# Side-chain swaps in an antibody against an IDEAL domain-containing protein

The target is an IDEAL domain-containing protein from Brevibacillus: MKINRGSVLSKEYFLAYIKHIMLVFQLNVEEAKRKTEDQLFRGNMYAYGEETRDNFLKAFDELKLRFK

The starting antibody Fv, with its heavy (H:) and light (L:) chains each numbered sequentially: VH: QVQLVESGGGVVRPGRSLRLSCAASGFTFSNYNMNWVRQAPGKGLEWVAYITNKRNIKYYRDSVKGRFTISRDDSKNTLYLQMNSLRTEDTAVYYCARDFIDDDSDSGGGLAMDVWGLGTTVTVSS VL: DIVMTQSPLSLSVTPGEPASISCRSSQSSDDSDSYVLVDWYLQKPGHSPQLLIYLTLFRASGVPDRFSGSGSGTEYTLKISRVEAEDVGVYYCMQVSDVPYTFGQGTKLEIK

Folding the sequences together gives this model.
Amino acid sequence: MKINRGSVLSKEYFLAYIKHIMLVFQLNVEEAKRKTEDQLFRGNMYAYGEETRDNFLKAFDELKLRFK
Amino acid sequence: QVQLVESGGGVVRPGRSLRLSCAASGFTFSNYNMNWVRQAPGKGLEWVAYITNKRNIKYYRDSVKGRFTISRDDSKNTLYLQMNSLRTEDTAVYYCARDFIDDDSDSGGGLAMDVWGLGTTVTVSS
Amino acid sequence: DIVMTQSPLSLSVTPGEPASISCRSSQSSDDSDSYVLVDWYLQKPGHSPQLLIYLTLFRASGVPDRFSGSGSGTEYTLKISRVEAEDVGVYYCMQVSDVPYTFGQGTKLEIK
């Protein structure tokens, strides 16, 4: 599946995405992070560029604090 | 040939009950989260309820909480909607829908209803 | 509840021309949680809905590449680069971020 060329995925996108994965797969935040890495990034955290990777990690860090 | 077939619709008076069934075939039903979505005549789509495949966690729209119960029987590949205390505003075509899970995709799975039944009609009228 | 407001509610398009349908979410907080995930569905006349776009950005299996999705802030867009006769029907956005999940009111697309 393709996403729009050249788009940077925001931290806000990943906040919504990770929470969605937690719900759909009944996972905690750490498990949802790994699931997202496996499904979206497929072993290459730079597949969508460095800024997108950083936004994902920022979103994970924020959610980790919320769901302690 | 992935398929969902709804049944159990009918014409009933307010205050009565109906039980909808959704028979699944062509896929491993127990791996999928499931939805009910309804559409009143001439109106748009309205999400009703959601059940997870694991731990059977259930979510409902507010207007049906306490009246409707979503459930599943994985041994029969069947999703259910028990509708009690029916009201005229519950009149609609009721669709069951499979939540997408795409382990082979370039993208993650999610709440995306990739397979829908043909619907079953519920009419609540005095 | 998050209200999804579609615009336009109907449109008439010459075959081969582009079309754009937007959906706006009602909760516009400056907080990081204001962004929602949006799916797009097409309901052709007399049929059940079919999935076009999921998680704001991704095309469903079998959906032509002339369909694309995007989102920014509280606005989410479905674009059709070249409309064809088979695209006739009602398009719905659906937010899948907060319970209750909510659809927009629909956009009827017709060919002129």

Every complex here is a computed model, and every binding outcome is a prediction, not a measurement.

Candidate 1. Introduced into the binder, L:Y101F improves the predicted affinity. In CDR-L3, L:Tyr101 only grazes the target's Leu23, whereas phenylalanine rests against it. Dropping the hydroxyl may suit this nonpolar neighbor, and the swap is kept.

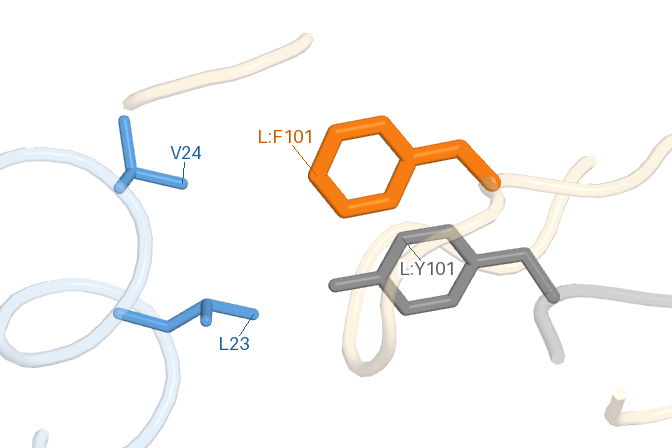
L:Y101F beside target Leu23 and Val24, with the old side chain gray, the new one orange and target residues blue. Each close-up shows one of several predicted models, with close polar atoms joined by dashes; only those that persist from model to model count as bonds in the text.

Candidate 2. On this prediction, L:F101R would make binding stronger, and it carries forward. Arginine gives up the packing on target Leu23 and only brushes His20 and Val24. The binder shifts: H:Thr52 and H:Lys54 gain hydrogen bonds to target Gln26, H:Leu111 meets Phe25, and H:Tyr50 leaves Val24. The benefit probably comes from this repositioning, so nonpolar packing at L:101 looks dispensable.

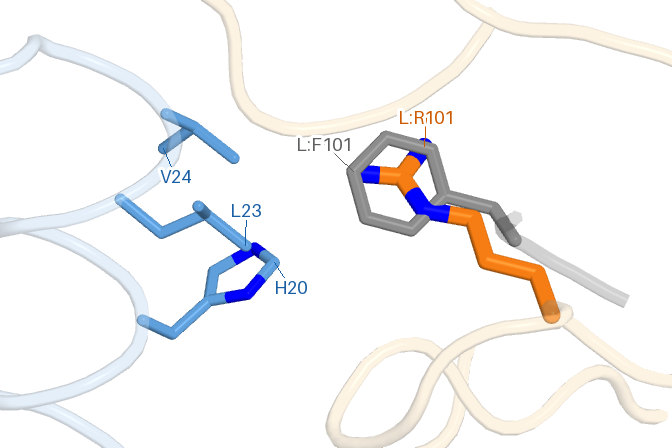
L:F101R with target His20, Leu23 and Val24.

Candidate 3. If L:S97T is tested, it is expected to come out behind the best design so far. Threonine adds a methyl group in CDR-L3 and turns a glancing touch on target Ala16 into packing. Contacts with target Met1 and Tyr17 also appear elsewhere, so the contacts leave the drop unexplained.

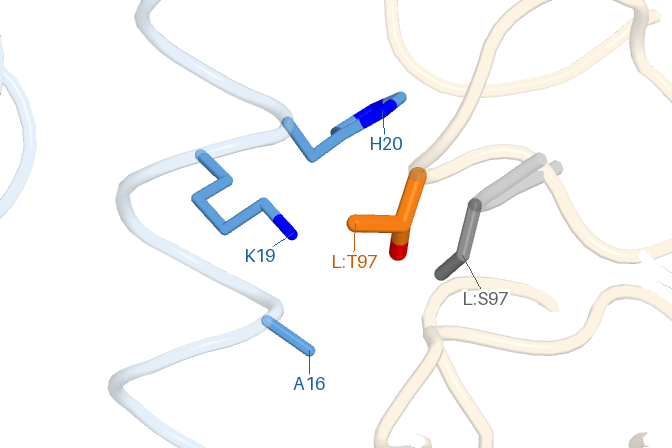
L:S97T with target Ala16, Lys19 and His20.

Candidate 4. The binder with L:L57W is predicted to bind far less avidly than the best design so far. In CDR-L2, L:Leu57 lies against target Leu9 and Tyr13. Tryptophan keeps both and reaches Ile3 and Ser7, but H:Asn33 loses its hydrogen bond to the target's Val24 backbone, and H:Thr52 lets go of Gln26. The bulky ring may fit only at the heavy chain's expense.

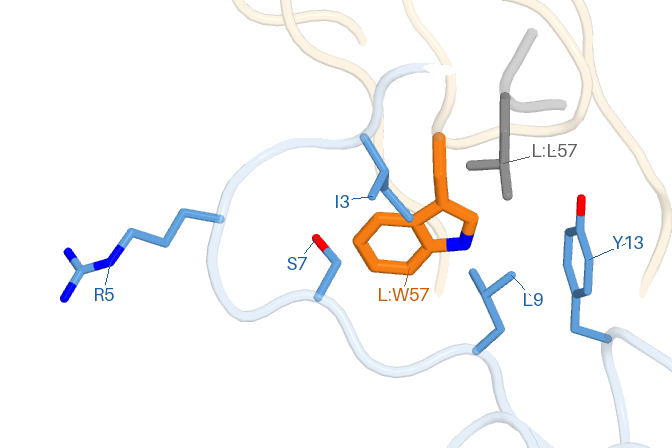
L:L57W with target Ile3, Ser7, Leu9 and Tyr13.

Candidate 5. H:G108Q on the binder: predicted binding is down against the best design so far. Glycine and glutamine alike merely skim target Phe25 from CDR-H3. H:Ile57 gains packing on target Gln26, while H:Thr52 loses its hydrogen bond there. Glutamine may restrict the loop while offering little in return.

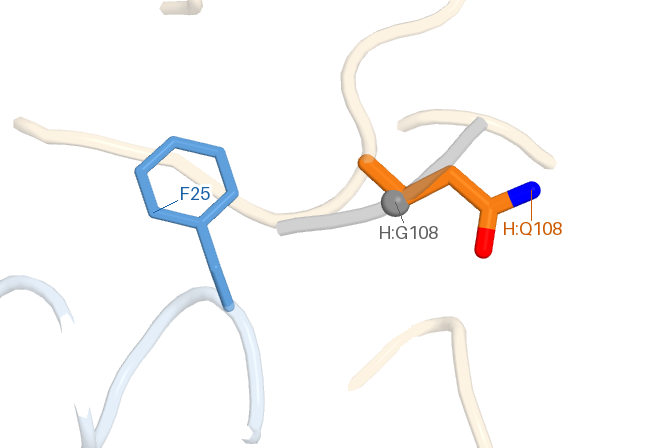
H:G108Q with target Phe25.

Candidate 6. With L:L55W engineered in, the target is expected to find this binder a far looser partner. L:Leu55, in CDR-L2, sits against target Tyr17 and makes a backbone hydrogen bond to Tyr13. Tryptophan retains both and adds Met1, His20 and Ile21. Crowding against the helix is a possible cause, though the contacts alone do not explain the loss.

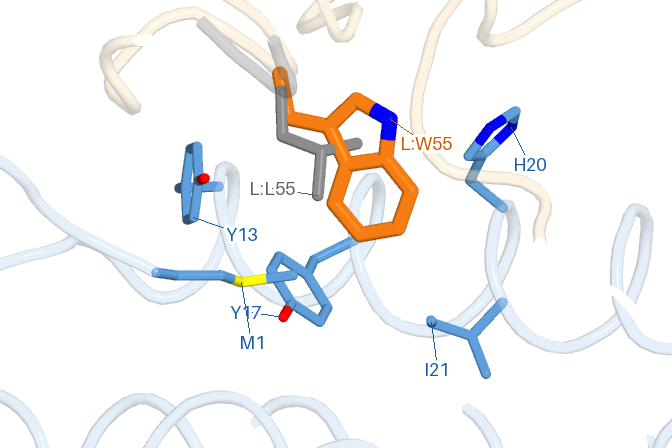
L:L55W with target Met1, Tyr13, Tyr17, His20 and Ile21.

Candidate 7. Introducing H:K54Q severely compromises the computed affinity. In CDR-H2, the lysine's backbone hydrogen bond to target Gln26 gives way to a glutamine hydrogen bond to Lys35. The binder moves, and H:Asn33 and H:Thr52 lose their holds on target Val24 and Gln26, respectively. Removing the positive charge may let the loop drift toward Lys35 and into a poorer arrangement.

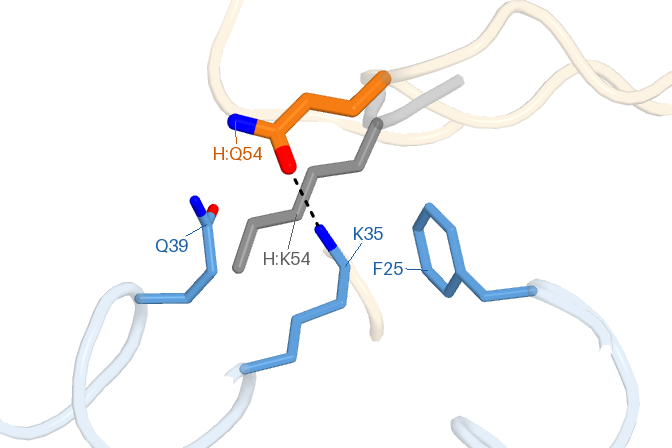
H:K54Q with target Phe25, Lys35 and Gln39, the old binder laid onto the new pose.

Candidate 8. As modeled, L:L57G would make binding much weaker. Leucine's packing on target Leu9 and Tyr13 disappears, and glycine makes no lasting contact. The pose changes, again undoing those H:Asn33 and H:Thr52 contacts. Together with the tryptophan result, this suggests that the site prefers a medium-sized nonpolar side chain.

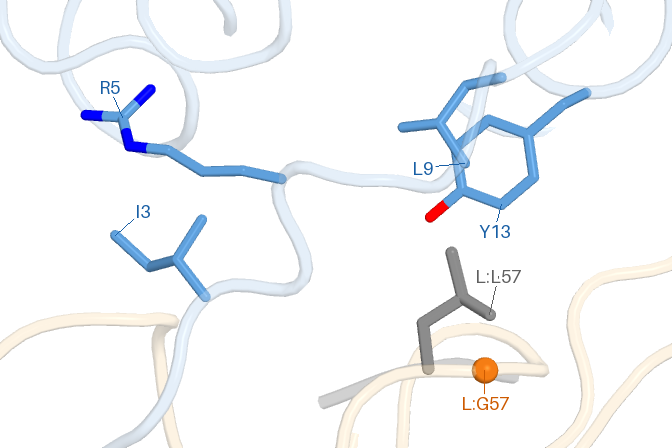
L:L57G with target Ile3, Arg5, Leu9 and Tyr13.

Candidate 9. Put to the test, L:L55V is predicted to finish far behind the best design so far. Valine keeps leucine's contacts with target Tyr13 and Tyr17 and adds packing on Tyr13, yet the heavy chain trades its hydrogen bonds from H:Asn33 and H:Thr52 for other contacts. Since both a shorter and a larger residue fare badly, leucine's particular shape seems to matter.

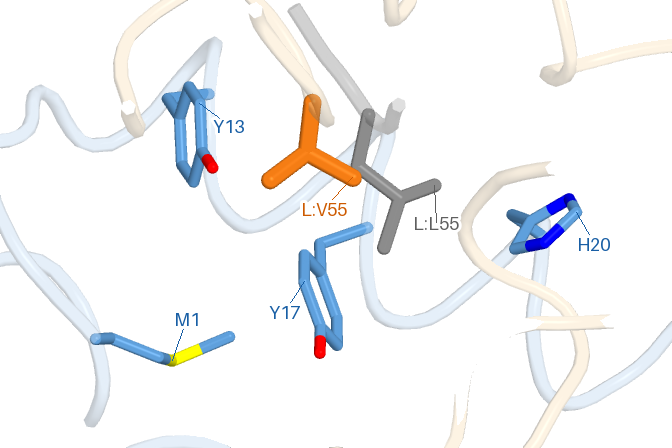
L:L55V with target Met1, Tyr13, Tyr17 and His20.

Candidate 10. Carrying L:V96Y, the binder is expected to hold the target much less avidly than the best design so far. Either residue at this CDR-L3 position presses on target His20 and makes a backbone hydrogen bond to it. With tyrosine, however, the binder resettles and loses the same H:Asn33 and H:Thr52 contacts, perhaps to make room for the ring.

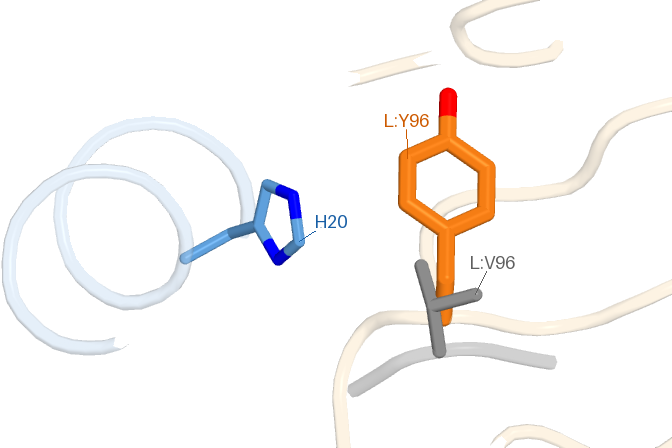
L:V96Y with target His20.

Candidate 11. L:L37G on the binder: computed binding falls steeply against the best design so far. From CDR-L1, L:Leu37 covers target Tyr13, Ala16 and His20 along one helix face. Glycine has no side chain to fill that space, which likely removes a central support. The complex cannot be modeled reliably, so its new contacts are unknown.

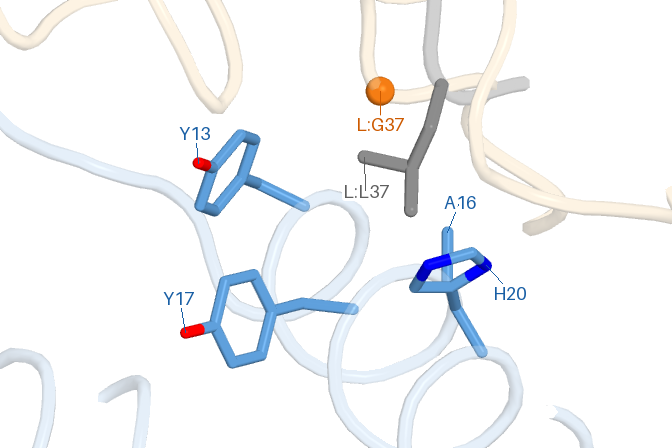
L:L37G with target Tyr13, Ala16, Tyr17 and His20.

Candidate 12. If H:L111F/L:Y35F is built in, the prediction is a much looser partner for the target. In CDR-H3, H:Phe111 meets target Tyr17, His20 and Ile21, where leucine met Phe25. In CDR-L1, L:Phe35 keeps tyrosine's contact with target Glu12 and adds Tyr13. The binder shifts and loses the H:Asn33 and H:Thr52 hydrogen bonds, but neither swap can be blamed separately.

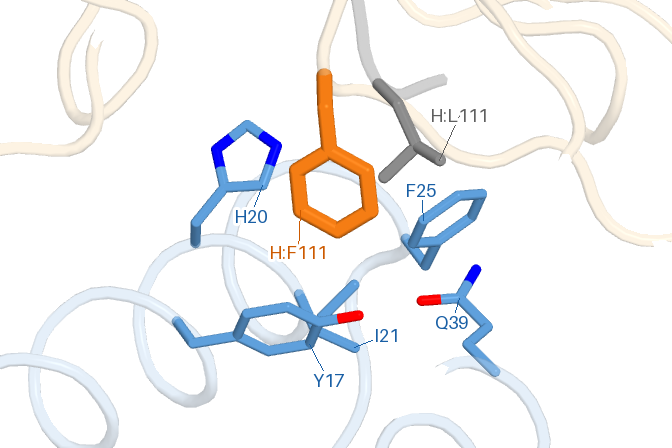
H:L111F with target Tyr17, His20, Ile21 and Phe25.

Candidate 13. Introduced together, L:Y35F/L:F58Y give a greatly reduced predicted affinity. Beforehand, L:Tyr35 leans on target Glu12, and L:Phe58 in CDR-L2 nestles among Met1, Ile3 and Leu40. Afterward, the binder's placement is too uncertain to read. A hydroxyl may be unwelcome in that greasy patch, but L:Y35F appears in the previous candidate too and could be responsible.

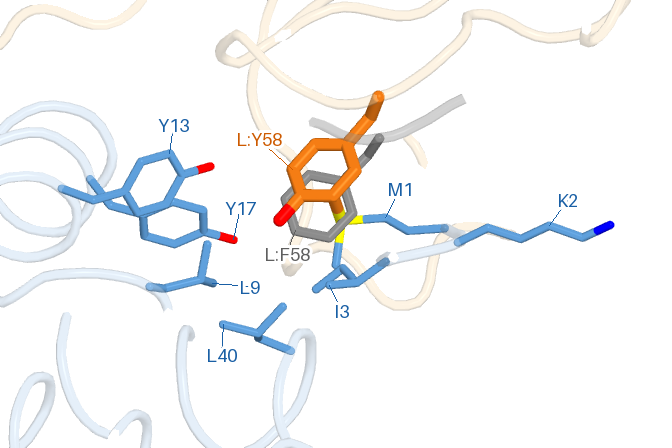
L:F58Y with target Met1, Ile3 and Leu40 among the surrounding residues.

Candidate 14. On this prediction, L:D33E would leave binding about the same. Both acids form salt bridges from CDR-L1 to target Lys19 and Arg66. Glutamate also reaches Leu15 and avoids aspartate's close approach to the like-charged Glu62, with no clear benefit. Charge seems to count for more than length here, and aspartate stays.

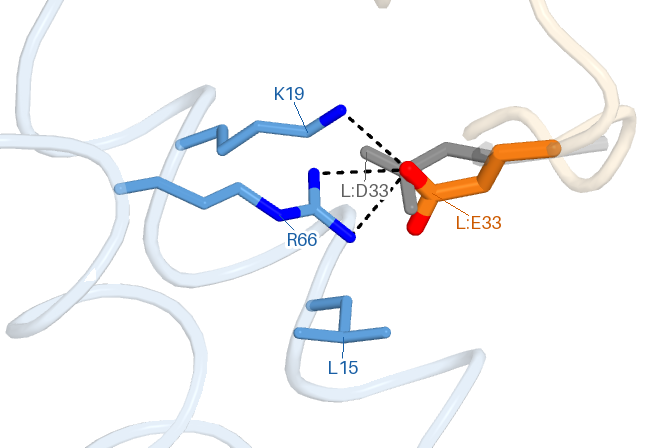
L:D33E with target Leu15, Lys19 and Arg66.

Candidate 15. If H:L111Q/L:S97T is tested, it is expected to come out ahead of the best design so far, and both swaps are kept. H:Gln111 retains leucine's packing on target Phe25, adding Val24 and a backbone hydrogen bond to His20. Where serine hardly reached target Ala16, L:Thr97 hydrogen-bonds to its backbone and lies against both it and Lys19. In the shifted pose, H:Gly108 gains a backbone hydrogen bond to target Tyr17, while H:Thr52 loses its bond to Gln26. Because L:S97T alone was unfavorable, glutamine may allow a pose in which threonine is useful, although H:L111Q is not tried by itself.

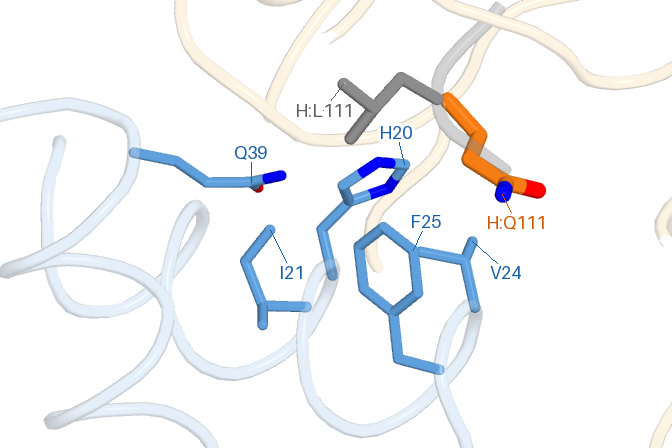
H:L111Q with target His20, Ile21, Val24 and Phe25.

Candidate 16. The binder with H:G108A/L:R59S is predicted to bind about as avidly as the best design so far. H:Ala108 preserves glycine's backbone bond to target Tyr17 and adds contact with Met1. In CDR-L2, L:Ser59 settles against target Lys2, where arginine only skirted Met1 and Lys2. These additions at the target's N-terminus may be too peripheral to matter, and neither swap is kept.

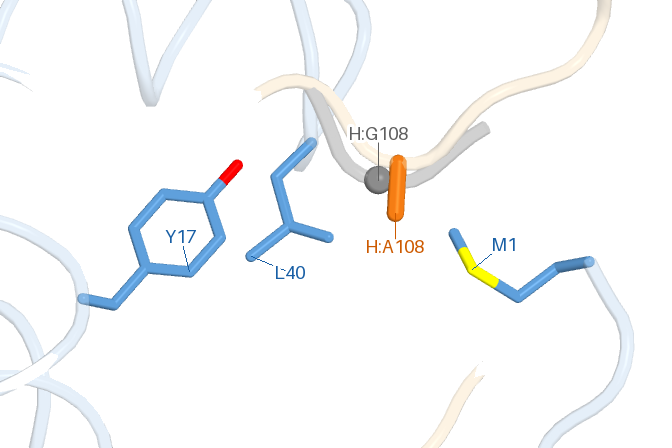
H:G108A with target Met1, Tyr17 and Leu40.

The best design overall is candidate 15, which carries H:L111Q/L:S97T/L:Y101R relative to the start. Its interface is modeled with confidence, and its predicted binding is far better than the starting antibody's.

Its sequence: VH: QVQLVESGGGVVRPGRSLRLSCAASGFTFSNYNMNWVRQAPGKGLEWVAYITNKRNIKYYRDSVKGRFTISRDDSKNTLYLQMNSLRTEDTAVYYCARDFIDDDSDSGGGQAMDVWGLGTTVTVSS VL: DIVMTQSPLSLSVTPGEPASISCRSSQSSDDSDSYVLVDWYLQKPGHSPQLLIYLTLFRASGVPDRFSGSGSGTEYTLKISRVEAEDVGVYYCMQVTDVPRTFGQGTKLEIK

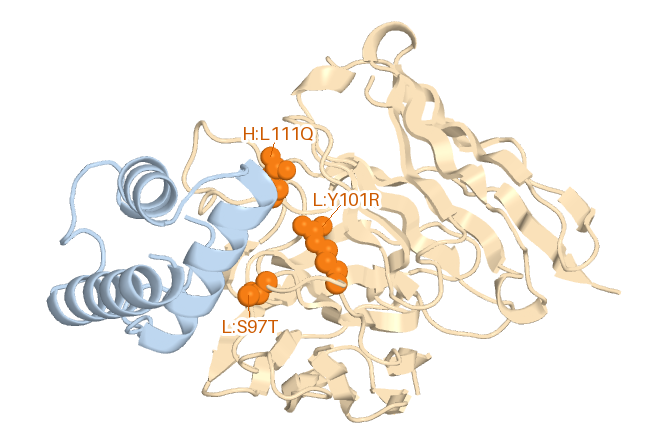
The whole final complex, with the target pale blue, the binder pale orange and side chains that differ from the start as orange spheres.

What does this target want from a binder? The predictions favor medium-sized aliphatic side chains against its helix face of Tyr13, Ala16, Tyr17 and His20, supplied by L:Leu37, L:Leu55, L:Leu57 and L:Val96. Beside them, L:Phe58 covers target Ile3 and Leu40, and L:Tyr35 rests on Glu12. Acids suit the nearby positive charges: in the final model, L:Asp33 pairs with target Arg66 and L:Asp98 with Lys19.

Toward the helix's end, the models favor polar contacts from H:Gln111, H:Asn33 and H:Lys54 to target His20, Val24 and Gln26, respectively. They prefer arginine at L:101, apparently for its effect on the pose, and favor L:Thr97 only alongside H:Gln111.

They argue against larger aromatic rings at L:55, L:57 and L:96, against trimming the light chain's three interface leucines, and against glutamine at H:54 or H:108. Extra contacts at one residue are a poor guide, since several swaps that add them also disturb hydrogen bonds across the interface and weaken predicted binding.